Minibinder design against an SCP2 domain-containing protein

The target was an SCP2 domain-containing protein from the TACK group, possibly a single domain of it.

Target sequence: MSSFEALDGIVKKVQSNPGLLQEFRKFSGKIFQFSLKEGDAFHLSIGPDGTPMLERGNHQSPSATITASDSALVDILTGKADAVQSFFMGKVKVSGDLMSVQGLVNLLKKIR

Starting binder sequence: NNLSPAEIEREFMKQLTADAYPKAQEDHAMYKRLYQESGEKEYEDQVKEKEKLLKIAERYMVALG

Structure prediction before any mutation:
């Protein structure tokens, strides 16, 4: 299972659950770029109503960029690894809006 | 008065260090127990990883003081 597939599964859960969608409204307008060390890229855009949308490729103006290997990101998204510990160990790099990324991580913990 | 980018990163790292240290201690104790009970290589690897994380966090606590 790829990190894109893992994140897509989470996105679909949010889209089908009004309570989770409401939680995502705090990220309205944010764009979270994922840049994989293997070269793949995708981004998570949060709409005005909180609706997350996951798309392949690079966004031209992301709010934050998360850089990791595919396996490191899968481990975080599936709960095998703690995101904060992974960031601290250098397995994940974050640039841009650090506070929004932290907020996203905290919310994803609730979902999985 | 706005914080500079460097000041924002320093405060973020202080917060992450404070968050990471007790969690790493808890995980270390848990994986040490699991390894003692099962002998599984995966748990031994986690113990070593948490020991490394604890050393890194301790160094940041001294440096960020």
């Amino acid at each position: 299972m790829s990190s894109f597939e893992a994140l897509d599964g989470i996105v679909k859960k949010v889209q089908s659950n009004p309570g989770l969608l409401q939680e995502f409204r705090k990220f309205s307008g944010k764009i979270f770029q994922f840049s994989l060390k293997e070269g793949d890229a995708f981004h998570l855009s949060i709409g005005p109503d909180g609706t997350p949308m996951l798309e392949r490729g690079n966004h031209q103006s992301p709010s934050a960029t998360i850089t990791a290997s595919d396996s490191a990101l899968v481990d975080i998204l599936t709960g095998k690894a703690d995101a904060v510990q992974s960031f601290f160990m250098g397995k994940v790099k974050v640039s841009g809006d650090l506070m929004s990324v932290q907020g996203l991580v905290n919310l994803l913990k609730k979902i999985r | 008065n706005n914080l500079s980018p460097a000041e924002i990163e320093r405060e973020f790292m202080k917060q992450l260090t404070a968050d990471a240290y007790p969690k790493a201690q808890e995980d270390h104790a848990m994986y040490k127990r699991l390894y003692q009970e099962s002998g599984e290589k995966e748990y031994e690897d986690q113990v070593k990883e948490k020991e490394k994380l604890l050393k890194i966090a301790e160094r940041y606590m001294v440096a960020l003081g």

All structures and outcomes below were computational predictions of the interface, not laboratory measurements.

Trial 1 introduced p.His28Tyr into the binder's first helix, where His28 had no consistent contact with the target. Predicted binding was weaker, and the starting design remained the incumbent, the best so far. The variant could not be placed on the target with confidence, and the contacts offered no explanation.

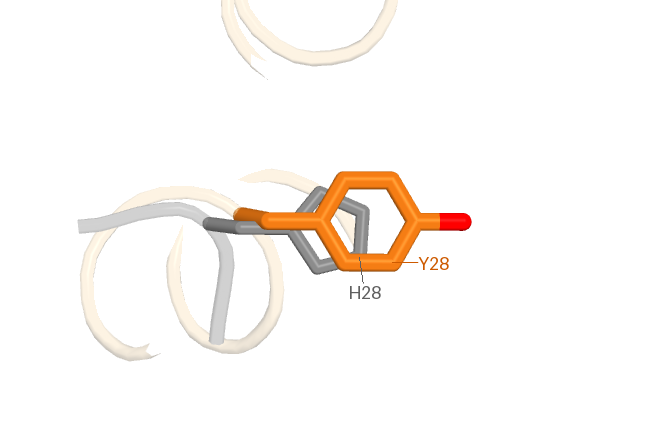
The binder mutation p.His28Tyr, with the old side chain in gray and the new one in orange; target residues, blue in the close-ups, are too distant to appear here. Only one of the repeated predictions is pictured each time, with dashes for its possible hydrogen bonds; the text follows the consensus of the predictions, so the two can differ.

Trial 2 combined p.Lys23Ser and p.Glu49Asp. Lys23, in the first helix, had grazed target Asp82 and Gln85, while Glu49, in the second, had rested against target Met89 and formed a salt bridge with Lys91. The pair was predicted to impair binding and was dropped. No reliable arrangement emerged. Aspartate keeps the charge but is one methylene shorter, so it may have struggled to reach Lys91, although the loss of Lys23 could also have contributed.

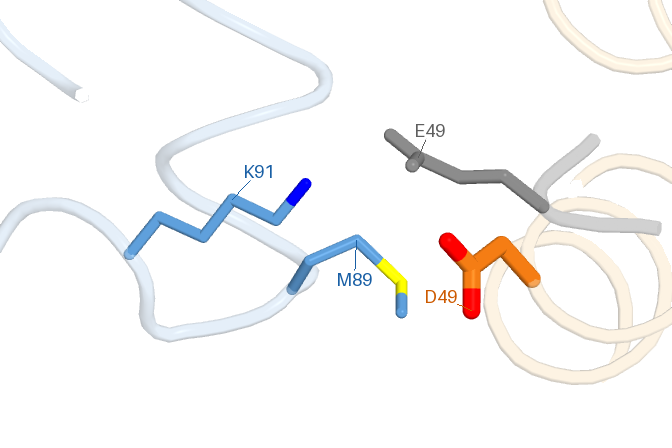
The mutation p.Glu49Asp beside target Met89 and Lys91.

Trial 3 brought together p.Asp19Glu and p.Ala20Arg in the first helix and p.Leu53Phe in the second. Asp19 had no regular partner, Ala20 had brushed target Val84, and Leu53 had nestled against target Gln85, Phe88 and Met89. Computed binding went down sharply, and the set was discarded. The model gave no dependable complex. Extra bulk at position 20 or 53 may have crowded the interface, but the effects could not be separated.

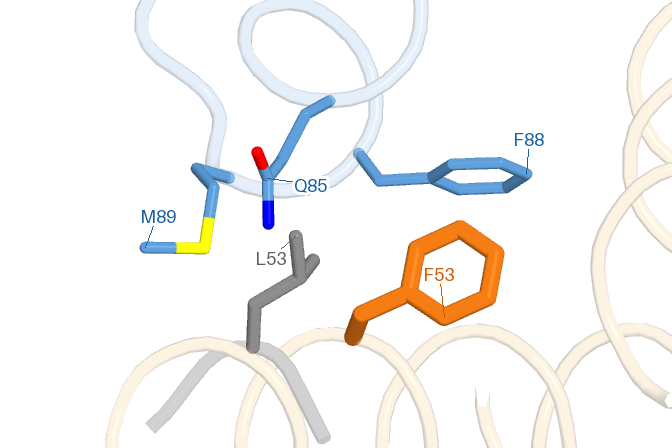
The mutation p.Leu53Phe among target Gln85, Phe88 and Met89.

Trial 4 tested p.Leu53Gln alone, replacing the leucine that lay against target Gln85, Phe88 and Met89. This was expected to reduce affinity greatly, so Leu53 stayed. The variant's position on the target was uncertain. Glutamine is close to leucine in size, but its amide needs hydrogen-bond partners, which the nonpolar surfaces of Phe88 and Met89 were probably unable to supply.

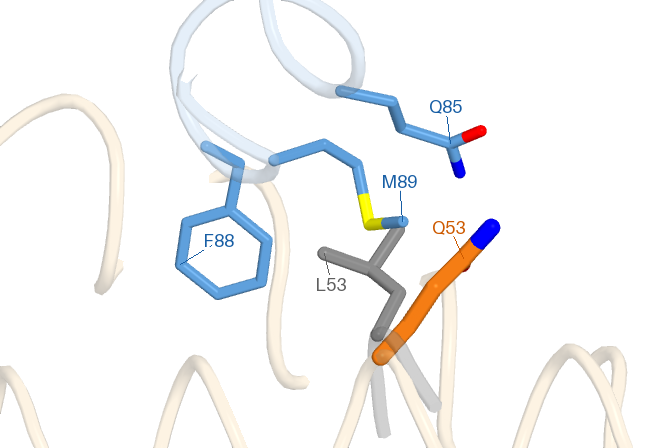
The mutation p.Leu53Gln with target Gln85, Phe88 and Met89.

Trial 5 paired p.Phe12Tyr with p.Lys23Gln, both in the first helix. Phe12 had leaned on target Leu98 and Gln102, and Lys23 had skimmed Asp82 and Gln85. The variant had weaker predicted binding and was set aside. Its binding mode was unresolved. Tyrosine may have brought a hydroxyl into nonpolar surroundings, while glutamine removed a positive charge near target Asp82; either could have mattered.

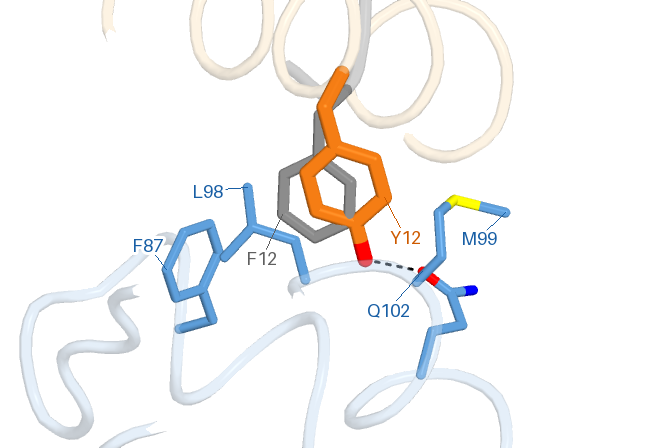
The mutation p.Phe12Tyr near target Phe87, Leu98, Met99 and Gln102.

Trial 6 comprised p.Gln15Met, p.Thr17Arg and p.Leu53Phe. In the first helix, Gln15 had lightly touched target Gln102, and Thr17 had just reached Phe88; Leu53 had sat against Gln85, Phe88 and Met89. The combination was predicted to be highly damaging and was not kept. No trustworthy complex was obtained. As in trial 3, Phe53 arrived together with a new arginine near the interface, so neither could be singled out.

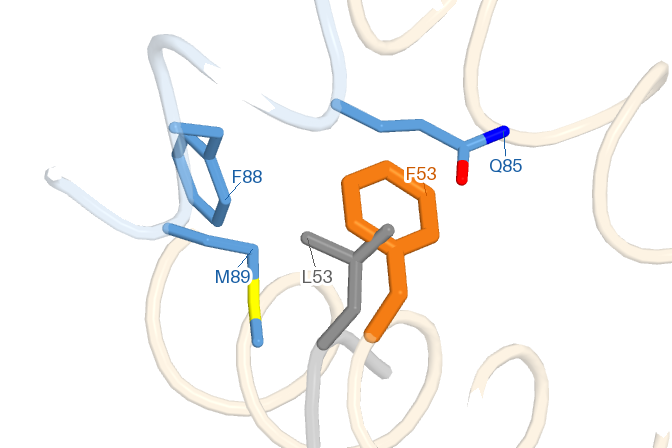
The mutation p.Leu53Phe and its target neighbors Gln85, Phe88 and Met89.

Trial 7 made the single mutation p.Lys23Tyr, at the lysine with glancing contacts to target Asp82 and Gln85. Predicted binding was much weaker, and the incumbent stood. The model could not settle on a placement. Such light contacts hardly accounted for so large an effect, but a flexible, positively charged side chain may have suited this polar, acidic edge of the site better than a rigid aromatic ring.

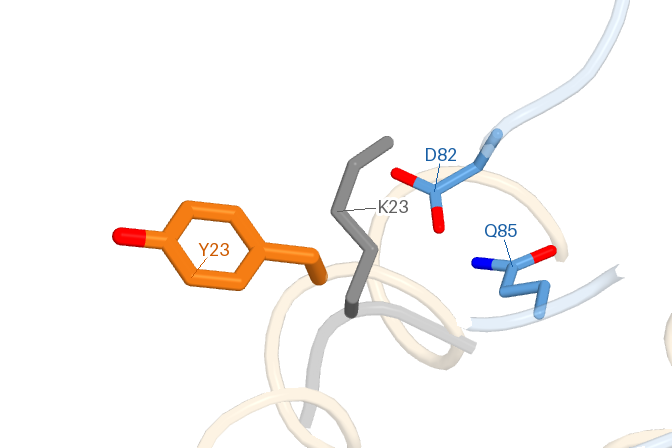
The p.Lys23Tyr variant overlaid on the incumbent's pose, with target Asp82 and Gln85.

Trial 8 applied p.Phe12Tyr and p.Tyr60Phe, adding a hydroxyl to one ring and removing it from another. Phe12 had contacted target Leu98 and Gln102, and Tyr60, in the second helix, had lain against Phe88. Computed binding went down, and both mutations were left behind. The geometry of the complex was unclear. Tyr12 had now appeared in two weaker variants, consistent with a preference for a nonpolar side chain there, though it was never tested alone.

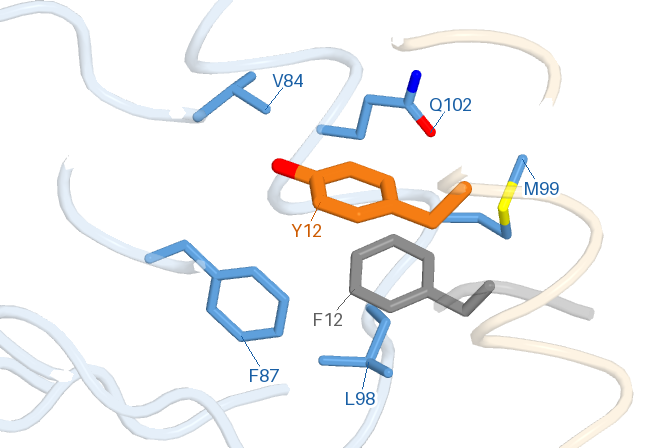
The mutation p.Phe12Tyr with target Val84, Phe87, Leu98, Met99 and Gln102.

Trial 9 grouped p.Leu16Ile, p.Asp19Arg and p.Tyr60Phe. Leu16, in the first helix, had fitted against target Val84 and Phe87, Asp19 had no lasting contact, and Tyr60 had met Phe88. The group was expected to reduce affinity and was rejected. No convincing docked structure resulted. Isoleucine branches closer to the backbone than leucine and may have fitted less well, but the charge reversal and the lost hydroxyl were also candidates.

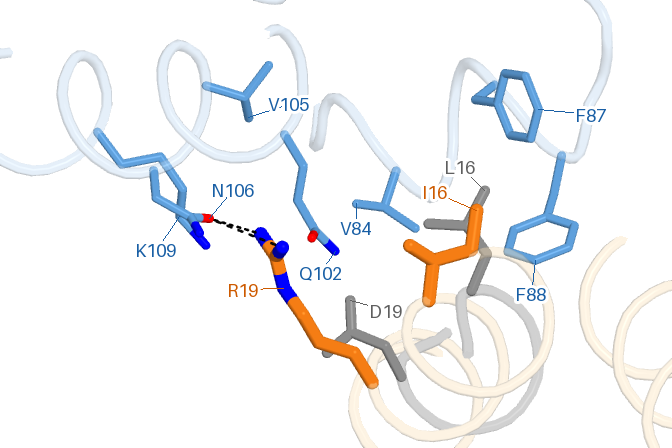
The mutations p.Leu16Ile and p.Asp19Arg, with nearby target residues including Val84, Phe87, Phe88 and Gln102.

Trial 10 joined p.Gln15His to p.Lys23Tyr. Gln15 had made only passing contact with target Gln102, as had Lys23 with Asp82 and Gln85. Together the mutations were predicted to impair binding severely, and neither was retained. The binder's placement was again doubtful. Tyr23 had produced a large drop by itself in trial 7, so it probably sufficed here, leaving the effect of His15 unknown.

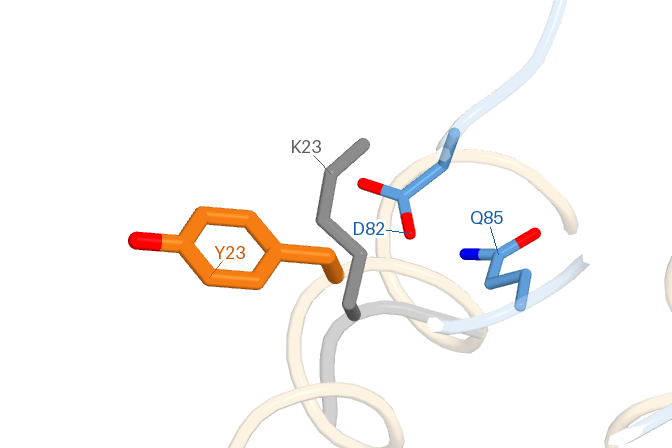
The variant carrying p.Lys23Tyr superimposed on the incumbent's pose, beside target Asp82 and Gln85.

Trial 11 consisted of p.Asp19Thr and p.Lys23Leu, about one helical turn apart. Asp19 had no persistent target partner, and Lys23 had brushed target Asp82 and Gln85. Computed binding went down steeply, so the starting design stayed in place. No credible pose was found. Leucine, like tyrosine, may have been too hydrophobic for this polar edge, though threonine, which forms helices poorly, could have shared responsibility.

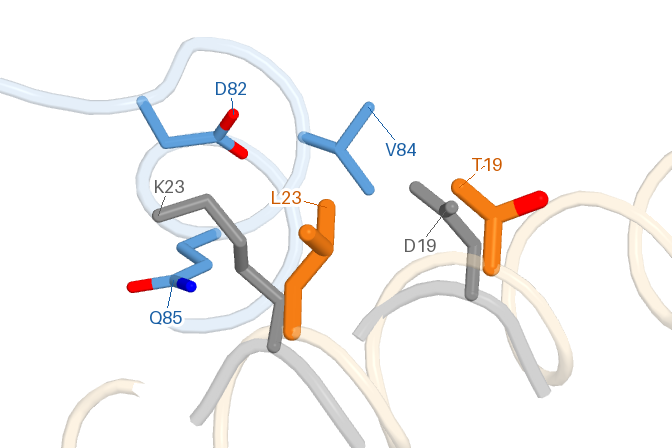
The mutations p.Lys23Leu and p.Asp19Thr near target Asp82, Val84 and Gln85.

Trial 12 introduced p.Pro22Ala within the first helix, where the proline had no sustained contact with the target. The mutation was predicted to improve binding, and this variant became the incumbent. Ala22 did not engage the target either, and binder Leu53 lost its contact with target Phe88. The benefit was probably indirect: proline lacks the backbone amide hydrogen that a helix uses for hydrogen bonding, and alanine may have steadied the helix carrying Phe12, Met13 and Leu16.

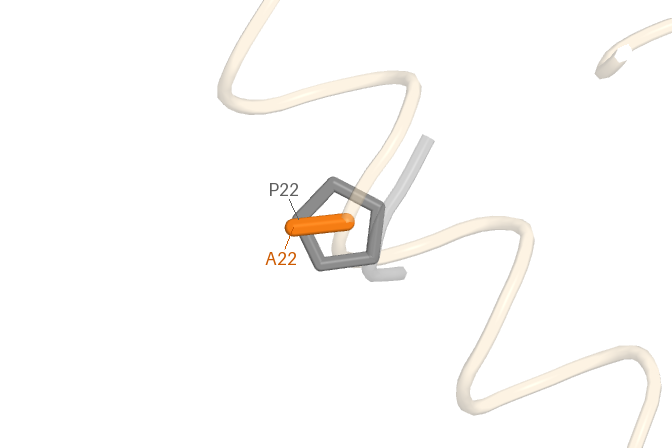
The mutation p.Pro22Ala, with no target residue near enough to be drawn.

Trial 13 added p.Leu16Tyr and p.Thr17Gln to the Ala22 incumbent. In that design Leu16 had pressed against target Val84, Phe88 and Gln102, while Thr17 had only grazed Phe88. The pair was expected to reduce affinity substantially and was abandoned. The complex could not be modelled reliably. A large ring with a polar tip may not have fitted the space that leucine filled, although Gln17 was not ruled out.

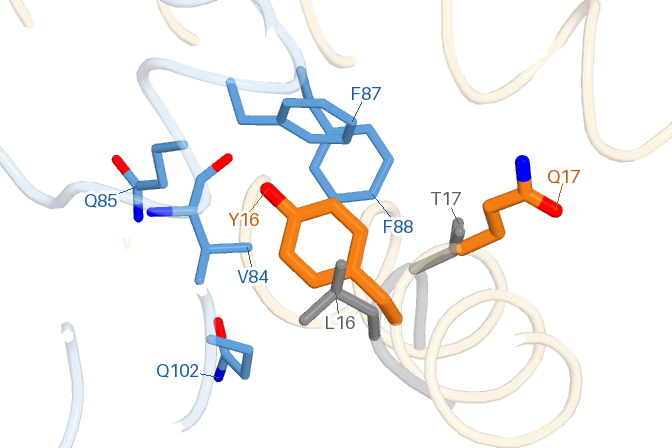
The p.Leu16Tyr and p.Thr17Gln variant laid onto the incumbent's pose, with target Val84, Gln85, Phe87, Phe88 and Gln102.

Trial 14 combined p.Leu16Val, p.Glu49Asp and p.Leu53Phe. Leu16 had contacted target Val84, Phe88 and Gln102, Glu49 had paired with Lys91, and Leu53 had rested on Gln85 and Met89. Predicted binding was weaker, and the incumbent was unchanged.

Val16 kept target Val84 and Gln102 but lost Phe88. Asp49 only skimmed Met89 and Lys91, without the salt bridge, and Phe53 held Gln85 while exchanging Met89 for Phe88. Binder Met13 and Ala20 left target Phe88 and gained Leu98 and Val84, respectively, and binder Asp27 lost its hydrogen bond to Gln85. Phenylalanine could therefore be accommodated at position 53, but the shorter side chains and shifted packing together seemed to give a poorer fit.

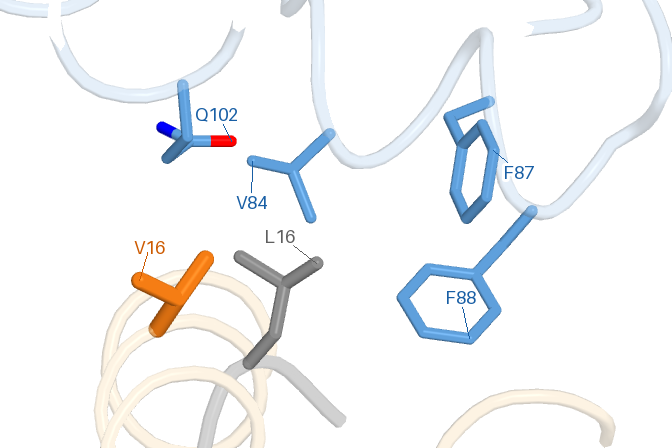
The mutation p.Leu16Val with target Val84, Phe87, Phe88 and Gln102.

Trial 15 replaced aromatic rings through p.Phe12Leu and p.Tyr60Leu. Phe12 had spanned target Leu98, Met99 and Gln102, and Tyr60 had abutted Phe88. The double mutation was predicted to be damaging and was not adopted. Leu12 retained Leu98 and Met99 but no longer reached Gln102, while Leu60 still met Phe88. Binder Met13 gained target Phe87, and binder Ile56 lost Phe88. The leucines preserved nonpolar character but probably covered less of the target than the rings had.

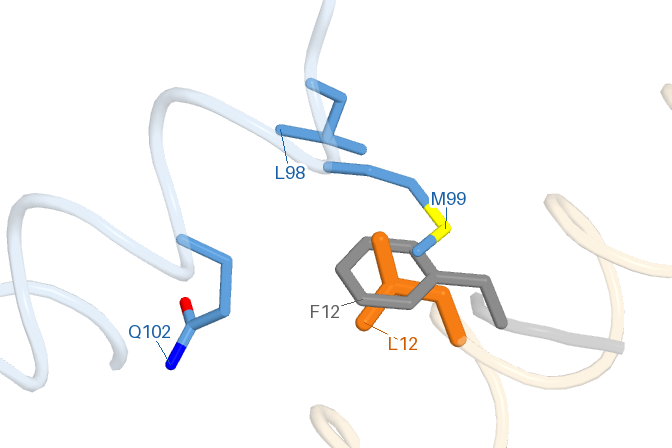
The mutation p.Phe12Leu facing target Leu98, Met99 and Gln102.

Trial 16 altered the second helix with p.Asp45Glu, p.Ala57Leu and p.Met61Leu. None of the original residues had a regular contact with the target. The set was expected to enhance affinity, and all three mutations joined Ala22 in the new incumbent. Leu57 now reached target Phe88, binder Ile56 lost its contact with that ring, and Glu45 and Leu61 stayed clear of the target. Hydrophobic packing by Leu57 was a plausible cause, but glutamate also favors helices more than aspartate does, and no mutation was isolated.

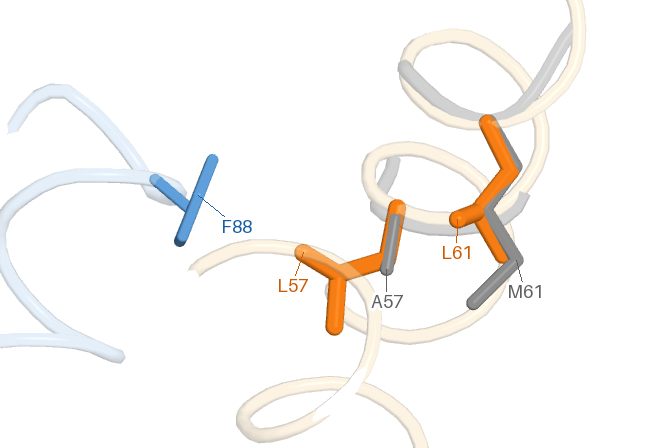
The mutations p.Ala57Leu and p.Met61Leu, shown with target Phe88.

Trial 17 paired p.Lys23Gln with p.Glu49Lys. Lys23 had lightly touched target Gln85, and Glu49 had formed the salt bridge with target Lys91. Computed binding went far down, and the trial 16 design remained the incumbent. The variant had no well-defined position on the target. Lysine at position 49 probably turned attraction to Lys91 into repulsion, though Gln23, also present in the weaker variant of trial 5, may have added to the loss.

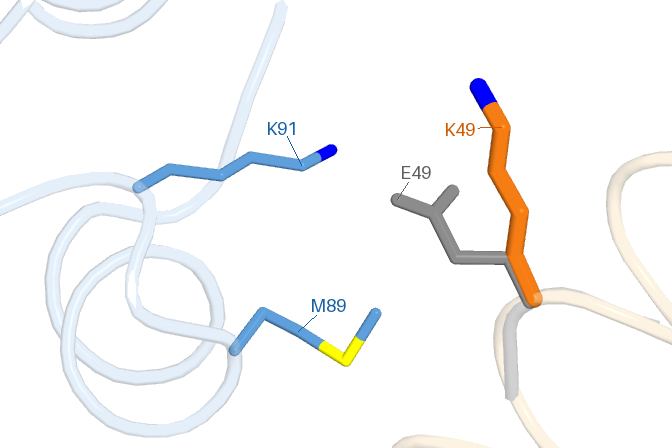
The variant carrying p.Glu49Lys placed on the incumbent's pose, next to target Met89 and Lys91.

Trial 18 made p.Val62Lys near the end of the second helix and p.Gly65Ser in the terminal loop. Neither Val62 nor Gly65 had consistently touched the target. The pair was predicted to be advantageous and was carried forward. The new residues also made no lasting target contact, so the interface did not explain the gain. Lysine suits a helix and exposure to solvent better than valine, which may have helped the binder's own fold, but the contribution of Ser65 could not be separated.

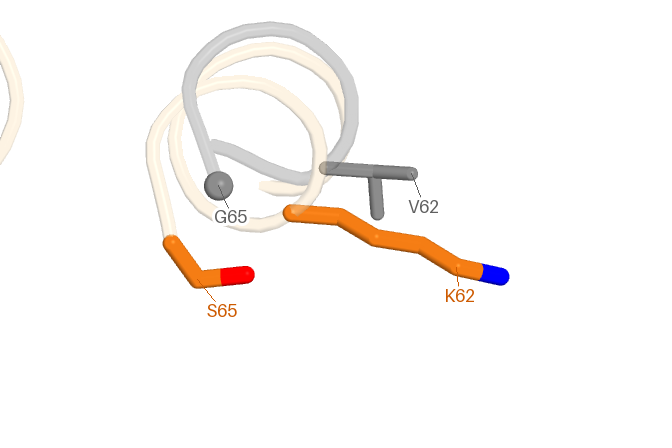
The mutations p.Val62Lys and p.Gly65Ser, with no target residue within drawing distance.

The trial 18 design was the best overall, with a confidently modelled interface and much stronger predicted binding than the starting design. It carried p.Pro22Ala, p.Asp45Glu, p.Ala57Leu, p.Met61Leu, p.Val62Lys and p.Gly65Ser.

Final binder sequence: NNLSPAEIEREFMKQLTADAYAKAQEDHAMYKRLYQESGEKEYEEQVKEKEKLLKILERYLKALS

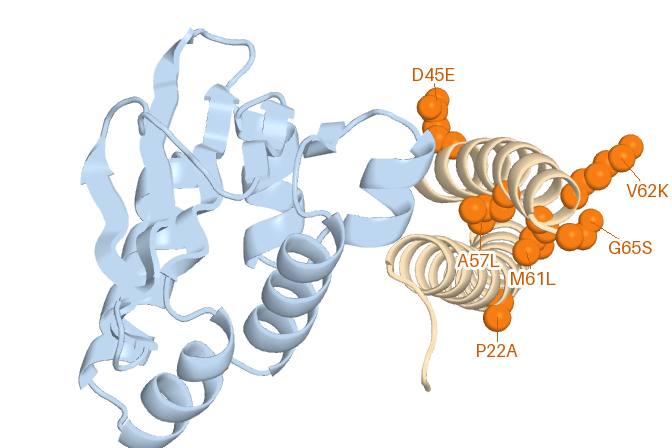
The whole final complex, with the target in pale blue, the binder in pale orange and the side chains that differ from the start as orange spheres.

The predictions favored a binder that covered the target's nonpolar helical surface with well-fitting hydrophobic side chains. Target Phe88 was central, surrounded by binder Met13, Leu16, Ala20, Leu57 and Tyr60. Leucine was the preferred residue at binder position 16, where it also met target Val84 and Gln102, and at position 53, against Gln85 and Met89. Phenylalanine was preferred at position 12, across target Leu98, Met99 and Gln102, with binder Ile8 also covering Met99 and Lys52 lying against Met89.

Around this patch, the predictions favored a long acidic side chain at binder position 49 for target Lys91, and lysine at position 23. Binder Asp27 and Lys50 supplied hydrogen bonds to target Gln85, though neither was varied. Away from the contacts, helix-friendly residues were favored, most clearly alanine in place of Pro22.

The clearest choices to avoid, each predicted to be very damaging alone, were glutamine at binder position 53 and tyrosine at 23; tyrosine at 28 carried a smaller predicted cost. On the less certain evidence of combined mutations, the predictions also disfavored shortening the side chain or reversing the charge at position 49, changing the size or branching of Leu16, substituting phenylalanine at 53, and replacing the aromatic residues at 12 and 60.